# Minibinder mutants against a bacterial DUF4304 domain-containing protein

Target, a bacterial DUF4304 domain-containing protein: MDAALKAIVVPVLRERGFTGSFPHFRRIAAAVDLVTFQFDRNGGGFVIETAVAKKEGFTTHWGKHIPASKLTAWDLNPNERKRLKPREGAGTDAWFRFDGLVSCDAVAREALSQILRDKNA

Starting binder: SMEELVRRTLRILDAIFAGMIAYVLSLLKSFEEAGGVTEEQREALKRIVEGYIEFFKGLKRAARNEEIKRFLQWYINKLRRFKREMLGD

This is the structural model for those sequences.
């Protein structure tokens, strides 16, 4: 699954100005756009977390500053993040599943489709 | 809608989390102003944070929504990071 995302999704993120390394990507402009791939620790699926942060970075509740160049979607508060779901996902906790009949390439294309629909990325 | 319920739940959890951090920081500040933080005081603050971690673990075990479970894990991870960075591990 990692190979399909790196081959299909990551090049499009790079083309649109995202930097970083798998699974964490950022685009620094007037704001910071964040994309993180989070895999199920039991395997077979992943979610995509997106967020928008200030260009100045993020300060934790205890005063630690994280600069924009080091931010990930995991750093932001949960109510400021969005979880992307597959178009035909089940219920409210649908994962991008790759342990079924759908090829990893098809799953990666669906993941890219949802990233492109979510924002002006 | 389910998305609105999740967002409302996250706002409440954020407020609880912020209050927990603010409380521990206020105690830490009081100890520093009183002449410094003793090892015994530091261990007591660590136990308070560990209690907060157990609170979120309990909520995570009770939650039926997988998205809410994942966000509860985020609060657990942030409390562990806070403990490491501010109290020492």
């Amino acid at each position: 699954m990692d190979a399909a995302l790196k081959a299909i999704v990551v090049p499009v993120l790079r083309e649109r100005g995202f930097t970083g390394s798998f699974p964490h990507f950022r685009r620094i402009a007037a704001a910071v756009d964040l994309v993180t791939f989070q895999f199920d620790r039991n395997g077979g699926g992943f979610v995509i977390e997106t967020a928008v942060a200030k260009k100045e970075g993020f300060t934790t509740h205890w005063g630690k500053h994280i600069p924009a160049s080091k931010l990930t979607a995991w750093d932001l508060n949960p109510n400021e993040r969005k979880r992307l779901k597959p178009r035909e996902g089940a219920g409210t906790d649908a994962w991008f599943r790759f342990d079924g009949l759908v090829s990893c390439d098809a799953v990666a294309r669906e993941a890219l489709s949802q990233i492109l629909r979510d924002k002006n990325a | 809608s389910m998305e609105e319920l999740v967002r409302r739940t996250l706002r409440i959890l954020d407020a609880i989390f912020a209050g927990m951090i603010a409380y521990v920081l206020s105690l830490l500040k009081s100890f520093e102003e009183a002449g410094g933080v003793t090892e015994e005081q530091r261990e007591a603050l660590k136990r308070i944070v560990e209690g907060y971690i157990e609170f979120f673990k309990g909520l995570k075990r009770a939650a039926r929504n997988e998205e809410i479970k994942r966000f509860l894990q985020w609060y657990i991870n942030k409390l562990r990071r806070f403990k490491r960075e501010m109290l020492g591990d």

All structures and binding outcomes here are computational predictions, and none has been measured.

## E67Q

Binder E67, on helix 3, rests against target R83 and makes a backbone hydrogen bond to target D93, whose negative charge lies close to its own. With E67Q, predicted binding comes out stronger than for the starting binder.

The pose shifts, Q67 hydrogen-bonds to target N79, and binder L10 leaves target P78 and N79. Removing the repulsion with D93 may be what helps. This mutant becomes the parent sequence.

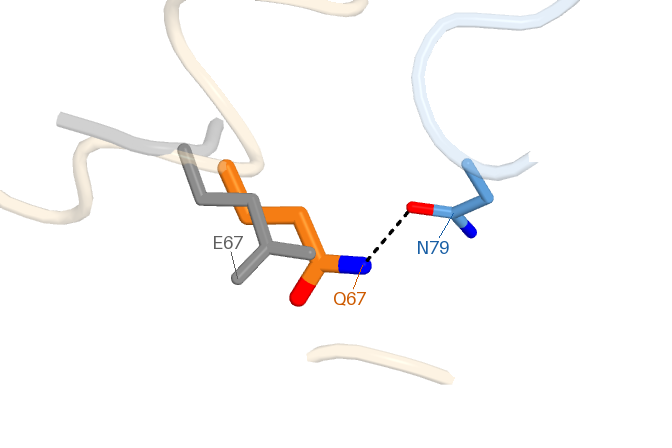
E67Q near target N79, with the old binder overlaid on the new pose, the old side chain gray, the new one orange and target residues blue. Each close-up shows one of several predicted models, with close polar atoms joined by dashes; only those that persist from model to model count as bonds in the text.

## F17V

Binder F17, on helix 1, lies against target H61. In the model, F17V renders the binder less sticky toward the target. V17 has no lasting contact, probably because valine is too short to reach the histidine ring. F17 stays.

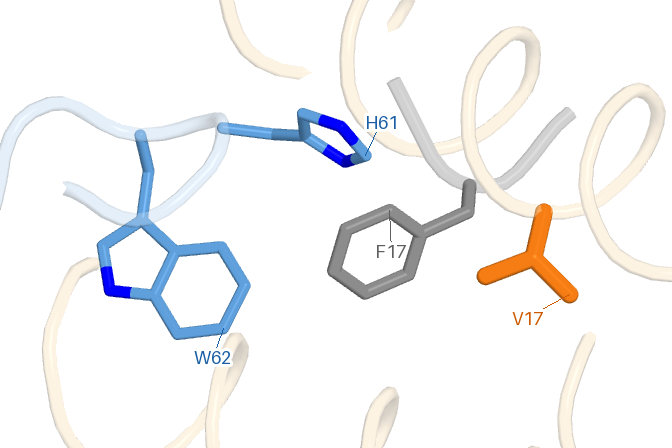
F17V with target H61 and W62.

## F17K

Lysine now replaces the same ring beside target H61. Predicted affinity after F17K stands far below that of the parent sequence. No reliable pose emerges, so contacts cannot explain the result, though a flexible, charged chain is plausibly a poor substitute for a flat ring.

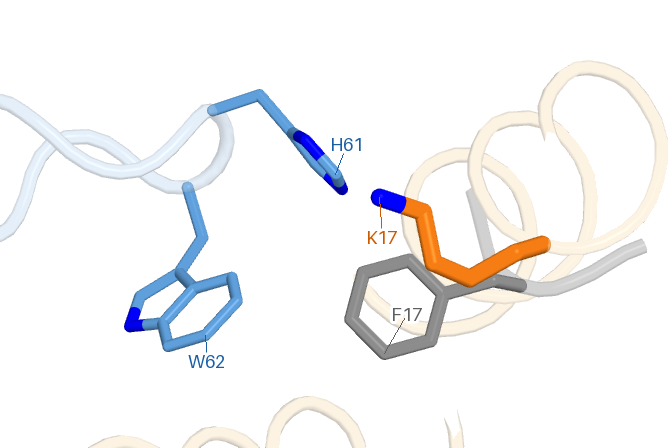
F17K with target H61 and W62.

## F71N

Binder F71, on helix 3, covers target N77, P78 and N79. The computed verdict on F71N is a large gain.

N71 still touches P78 and hydrogen-bonds to N77, as binder D14 now does too. Binder Q67 moves its hydrogen bond from N79 to the P78 backbone, and binder R70 settles against target R83. This polar patch seems to prefer a small amide to a bulky ring. F71N joins the parent sequence.

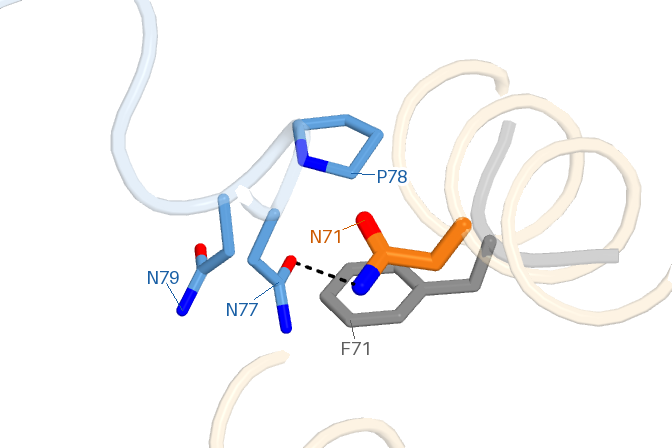
F71N with target N77, P78 and N79.

## M86V

Binder M86, near the end of helix 3, touches target W62. In a word, the prediction for M86V is neutral. Valine also reaches W62, which suggests that a smaller hydrophobic group suffices. The parent sequence keeps M86.

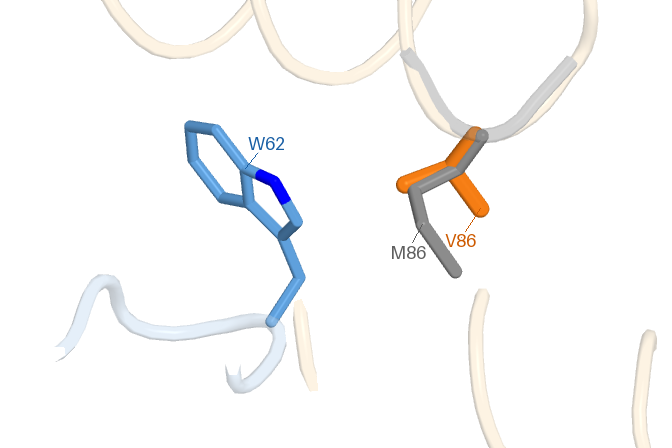
M86V with target W62.

## F82E

Binder F82, on helix 3, also presses on target W62. Per the model, F82E probably lowers affinity sharply.

E82 gives up W62 for a salt bridge to target K64, and binder F17 and I21 lose target H61. The new ion pair apparently cannot make up for placing a charge in the hydrophobic cluster around the tryptophan. F82 stays.

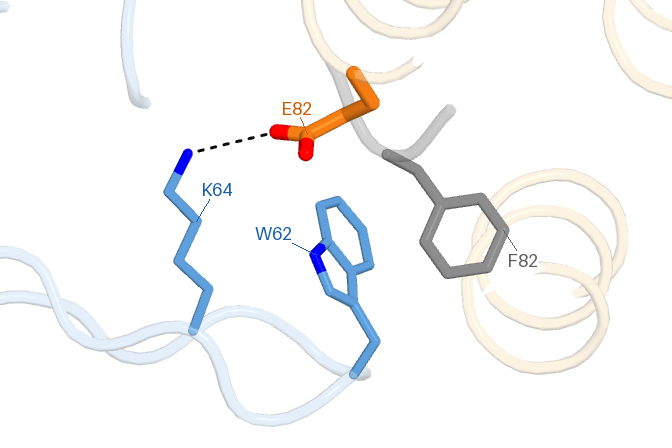
F82E with target W62 and K64.

## L25A

Binder L25 meets target W62 from helix 1. With L25A, modelled binding comes out weaker than for the parent sequence. Alanine makes no persistent contact and likely leaves part of W62 uncovered, a cost that a new salt bridge from binder K78 to target D75 does not seem to offset.

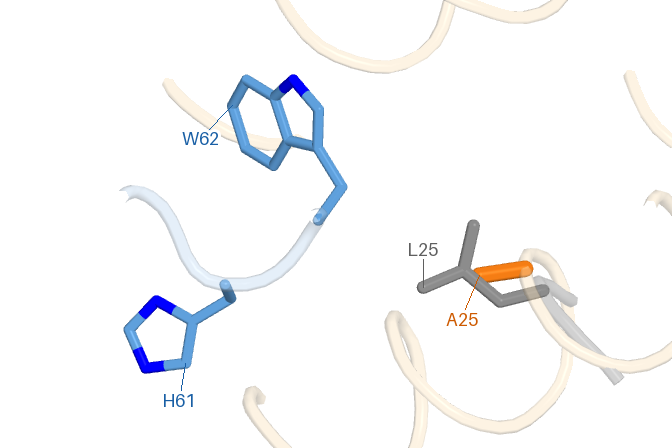
L25A with target H61 and W62.

## L25F

An aromatic ring takes the place of the leucine against target W62. L25F is predicted to make the binder less sticky. F25 still touches W62, so the contacts do not explain the drop. The rigid ring may fit the space less well.

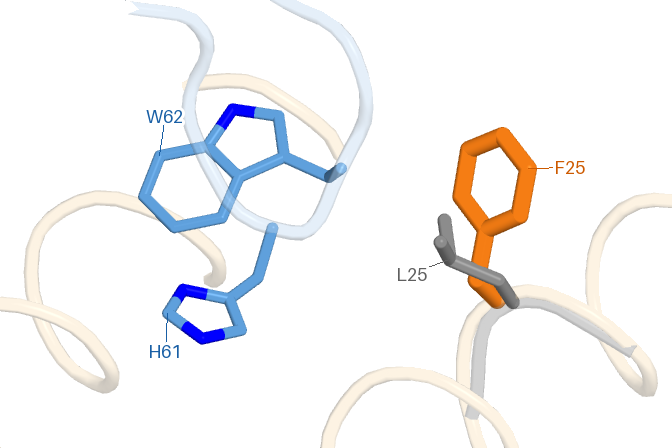
L25F with target H61 and W62.

## L25M

This mutant swaps the leucine beside target W62 for methionine. Expected affinity after L25M stands level with that of the parent sequence. M25 preserves the contact, as might be expected of a flexible hydrophobic chain of similar size. L25 is retained.

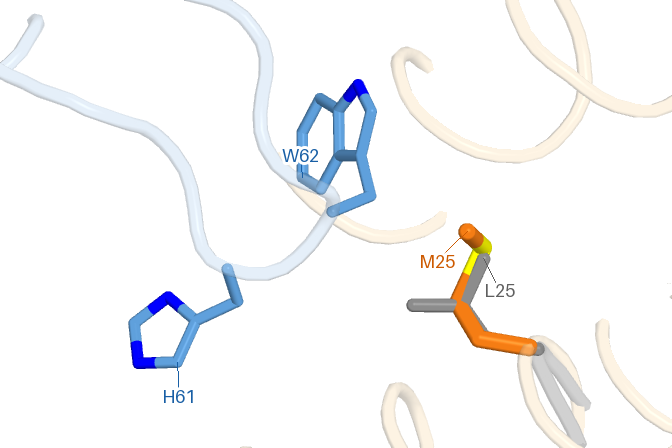
L25M with target H61 and W62.

## W74I

Binder W74, on helix 3, lies across target D75, L76, N77 and P78. It also hydrogen-bonds to the target backbone at L76 and at the target's own W74. The predicted verdict on W74I is a large loss.

The model cannot place this mutant with confidence. Isoleucine has neither the broad ring nor its hydrogen-bond donor, and either absence could matter.

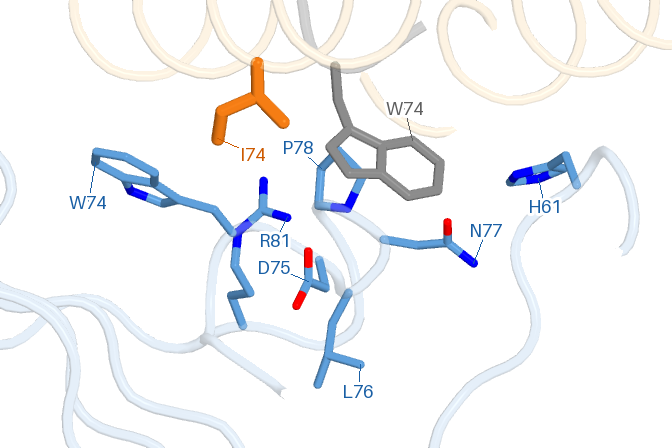
Binder W74I with target H61, W74 through P78, and R81.

## Q67E

Binder Q67 hydrogen-bonds to the backbone of target P78, and this mutation restores the starting glutamate with N71 now present. In short, the prediction for Q67E is much worse.

E67 forms a salt bridge with target R83, but the backbone bond goes and binder R70 no longer leans on R83. Glutamate's side chain cannot donate a hydrogen bond, which may explain why the amide is preferred in both backgrounds. Q67 stays.

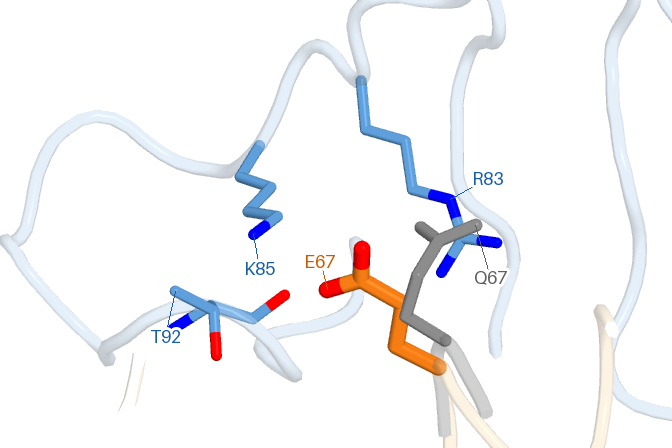
Q67E with target R83, K85 and T92, the old binder overlaid on the new pose.

## N71Q

Binder N71 hydrogen-bonds to target N77 and touches P78. According to the model, N71Q probably lowers affinity.

Q71 keeps both contacts, but the hydrogen bonds from binder D14 to N77 and from binder Q67 to the P78 backbone disappear. The extra methylene seems to disturb the spacing of the surrounding network. N71 stays.

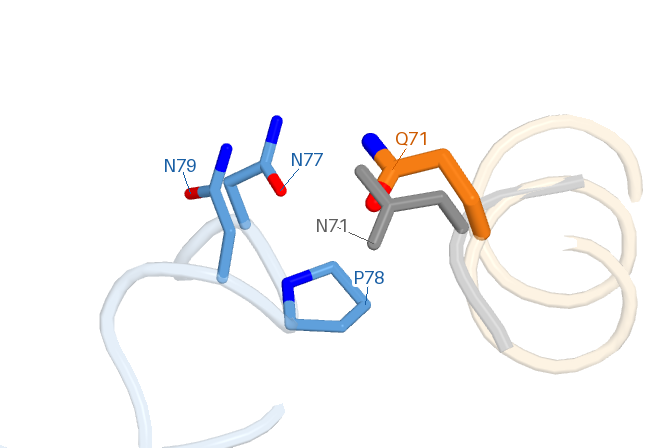
N71Q with target N77, P78 and N79.

## E85K

Binder E85, on helix 3, lies against target W62 and K64, with a hydrogen bond to the first and a salt bridge to the second. With E85K, predicted binding comes out far weaker than for the parent sequence.

K85 finds no stable partner, and other links break, including the salt bridge from binder R81 to target D75. Reversing the charge likely turns attraction to K64 into repulsion. E85 stays.

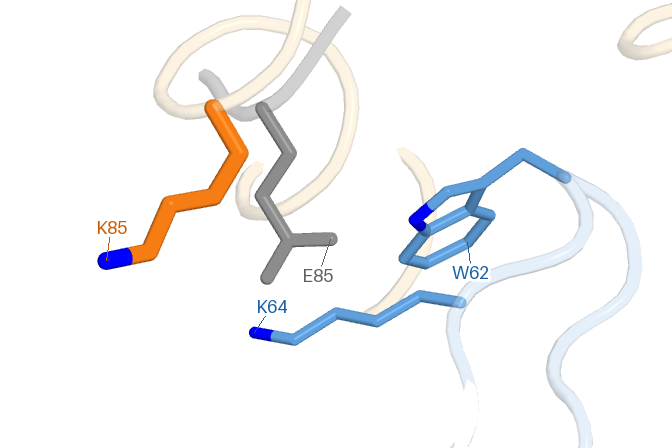
E85K with target W62 and K64.

## W74S

Serine replaces the binder tryptophan that spans target D75 through P78. In the model, W74S leaves the binder far less sticky. There is again no trustworthy pose to inspect. Since neither a small polar group nor an aliphatic one substitutes, the indole itself seems important, and it is retained.

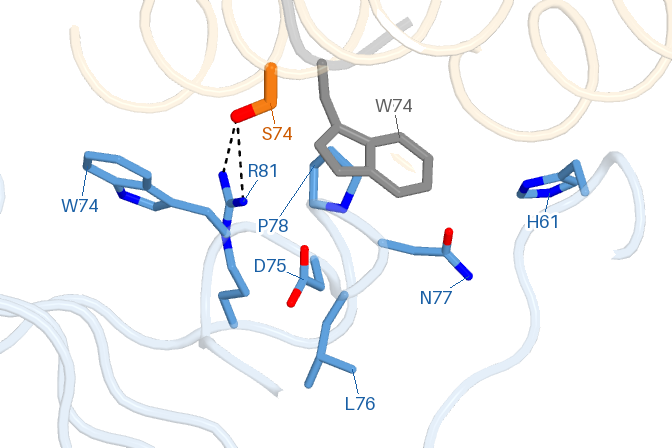
Binder W74S with target H61, W74 through P78, and R81.

## F17Y

This mutation adds a hydroxyl to the binder ring resting on target H61. Computed affinity after F17Y stands about level with that of the parent sequence. Y17 keeps the contact and adds a hydrogen bond to H61, perhaps merely replacing one to water. The ring appears to be what counts, and F17 stays.

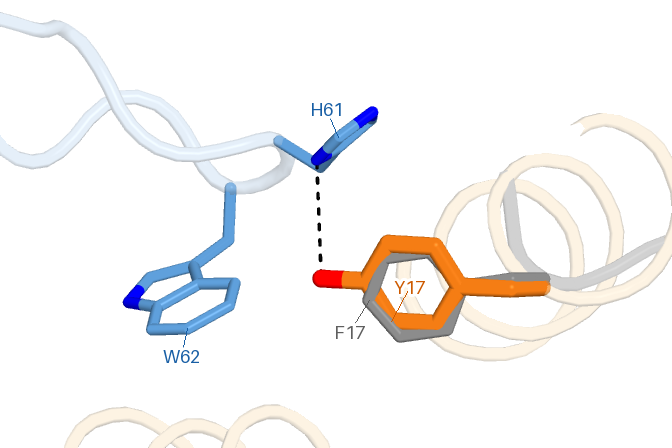
F17Y with target H61 and W62.

## K78Q

Binder K78, on helix 3, touches target W62 and hydrogen-bonds to the backbone of target D75. The modelled verdict on K78Q is a gain.

Q78 keeps W62 and loses the hydrogen bond, so the contacts offer no clear explanation. One possibility is that it eases crowding of positive charge around binder R81 and target K64. K78Q joins the parent sequence.

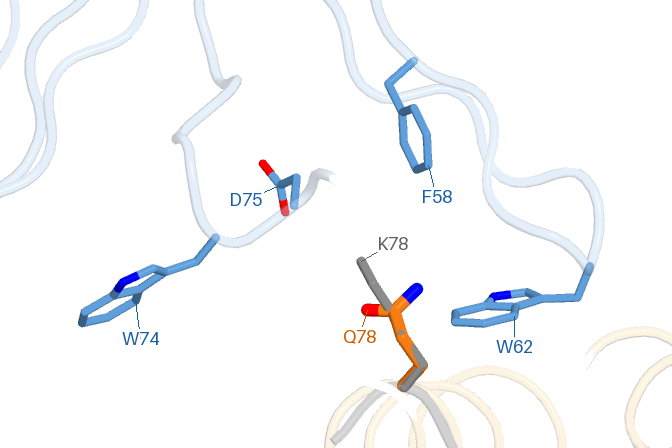
K78Q with target F58, W62, W74 and D75.

## D14R

Binder D14, on helix 1, hydrogen-bonds to target N77. In a word, the prediction for D14R is worse.

R14 holds no steady contact, binder Q67 switches from the target P78 backbone to N79, and binder R70 gains a salt bridge to target E49. The long, positive side chain probably cannot take aspartate's place beside N77. D14 stays.

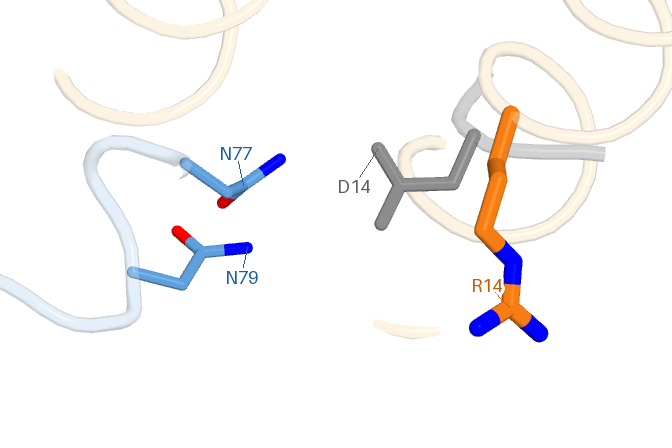
D14R with target N77 and N79.

## L25V

Valine shortens the binder side chain that meets target W62 from position 25. Per the model, L25V probably does not alter affinity. V25 still reaches W62, consistent with a medium-sized aliphatic group being enough. The parent sequence keeps L25.

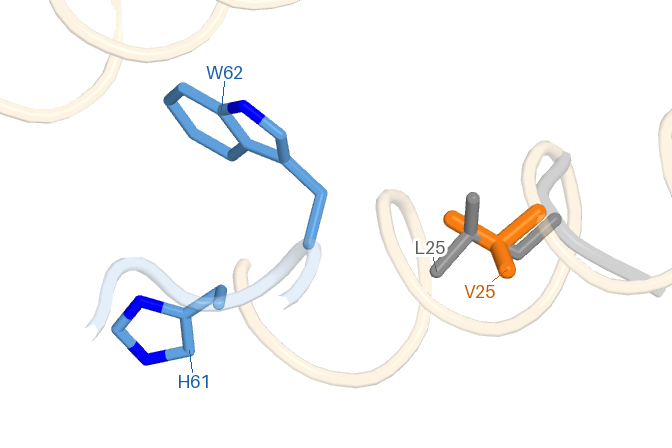
L25V with target H61 and W62.

## E67Q+F71N+K78Q

The best design of the series carries these three mutations. It is predicted to bind far better than the starting binder, and its interface is modelled with confidence.

Final binder: SMEELVRRTLRILDAIFAGMIAYVLSLLKSFEEAGGVTEEQREALKRIVEGYIEFFKGLKRAARNEQIKRNLQWYINQLRRFKREMLGD

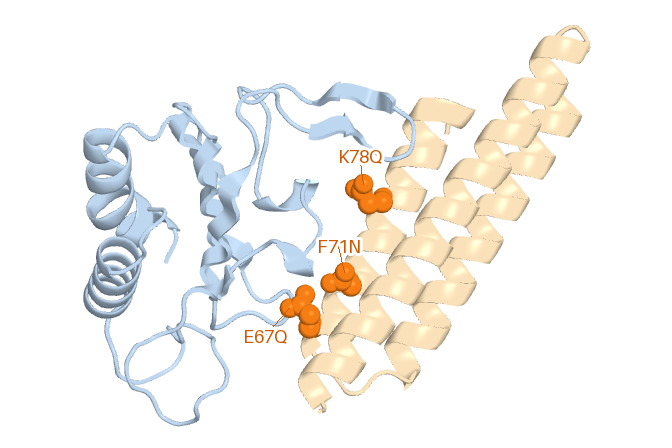
The whole final complex, with the target pale blue, the binder pale orange and the side chains of E67Q+F71N+K78Q as orange spheres.

## What this target wants

Along target W74 through P78, the predictions favor a tryptophan at binder position 74, supported by well-spaced polar groups. Binder D14 and N71 hydrogen-bond to target N77, and binder Q67 to the target P78 backbone.

Around target H61 and W62, they favor a largely hydrophobic surface on the binder: an aromatic ring at 17, phenylalanine at 82, leucine, methionine or valine at 25, and methionine or valine at 86. Nearby, glutamine is preferred to lysine at 78, and glutamate at 85 pairs with target W62 and K64. Binder I21, R70 and R81 also contact the target but are not varied.

The largest predicted penalties come from replacing binder W74, putting a charge at 17 or 82, reversing the charge at 85, and having glutamate at 67 or phenylalanine at 71. Arginine at 14, valine at 17, alanine or phenylalanine at 25, and glutamine at 71 are also best avoided. An added salt bridge brings no predicted benefit in these mutants when it comes at the expense of hydrophobic packing or the hydrogen-bond network.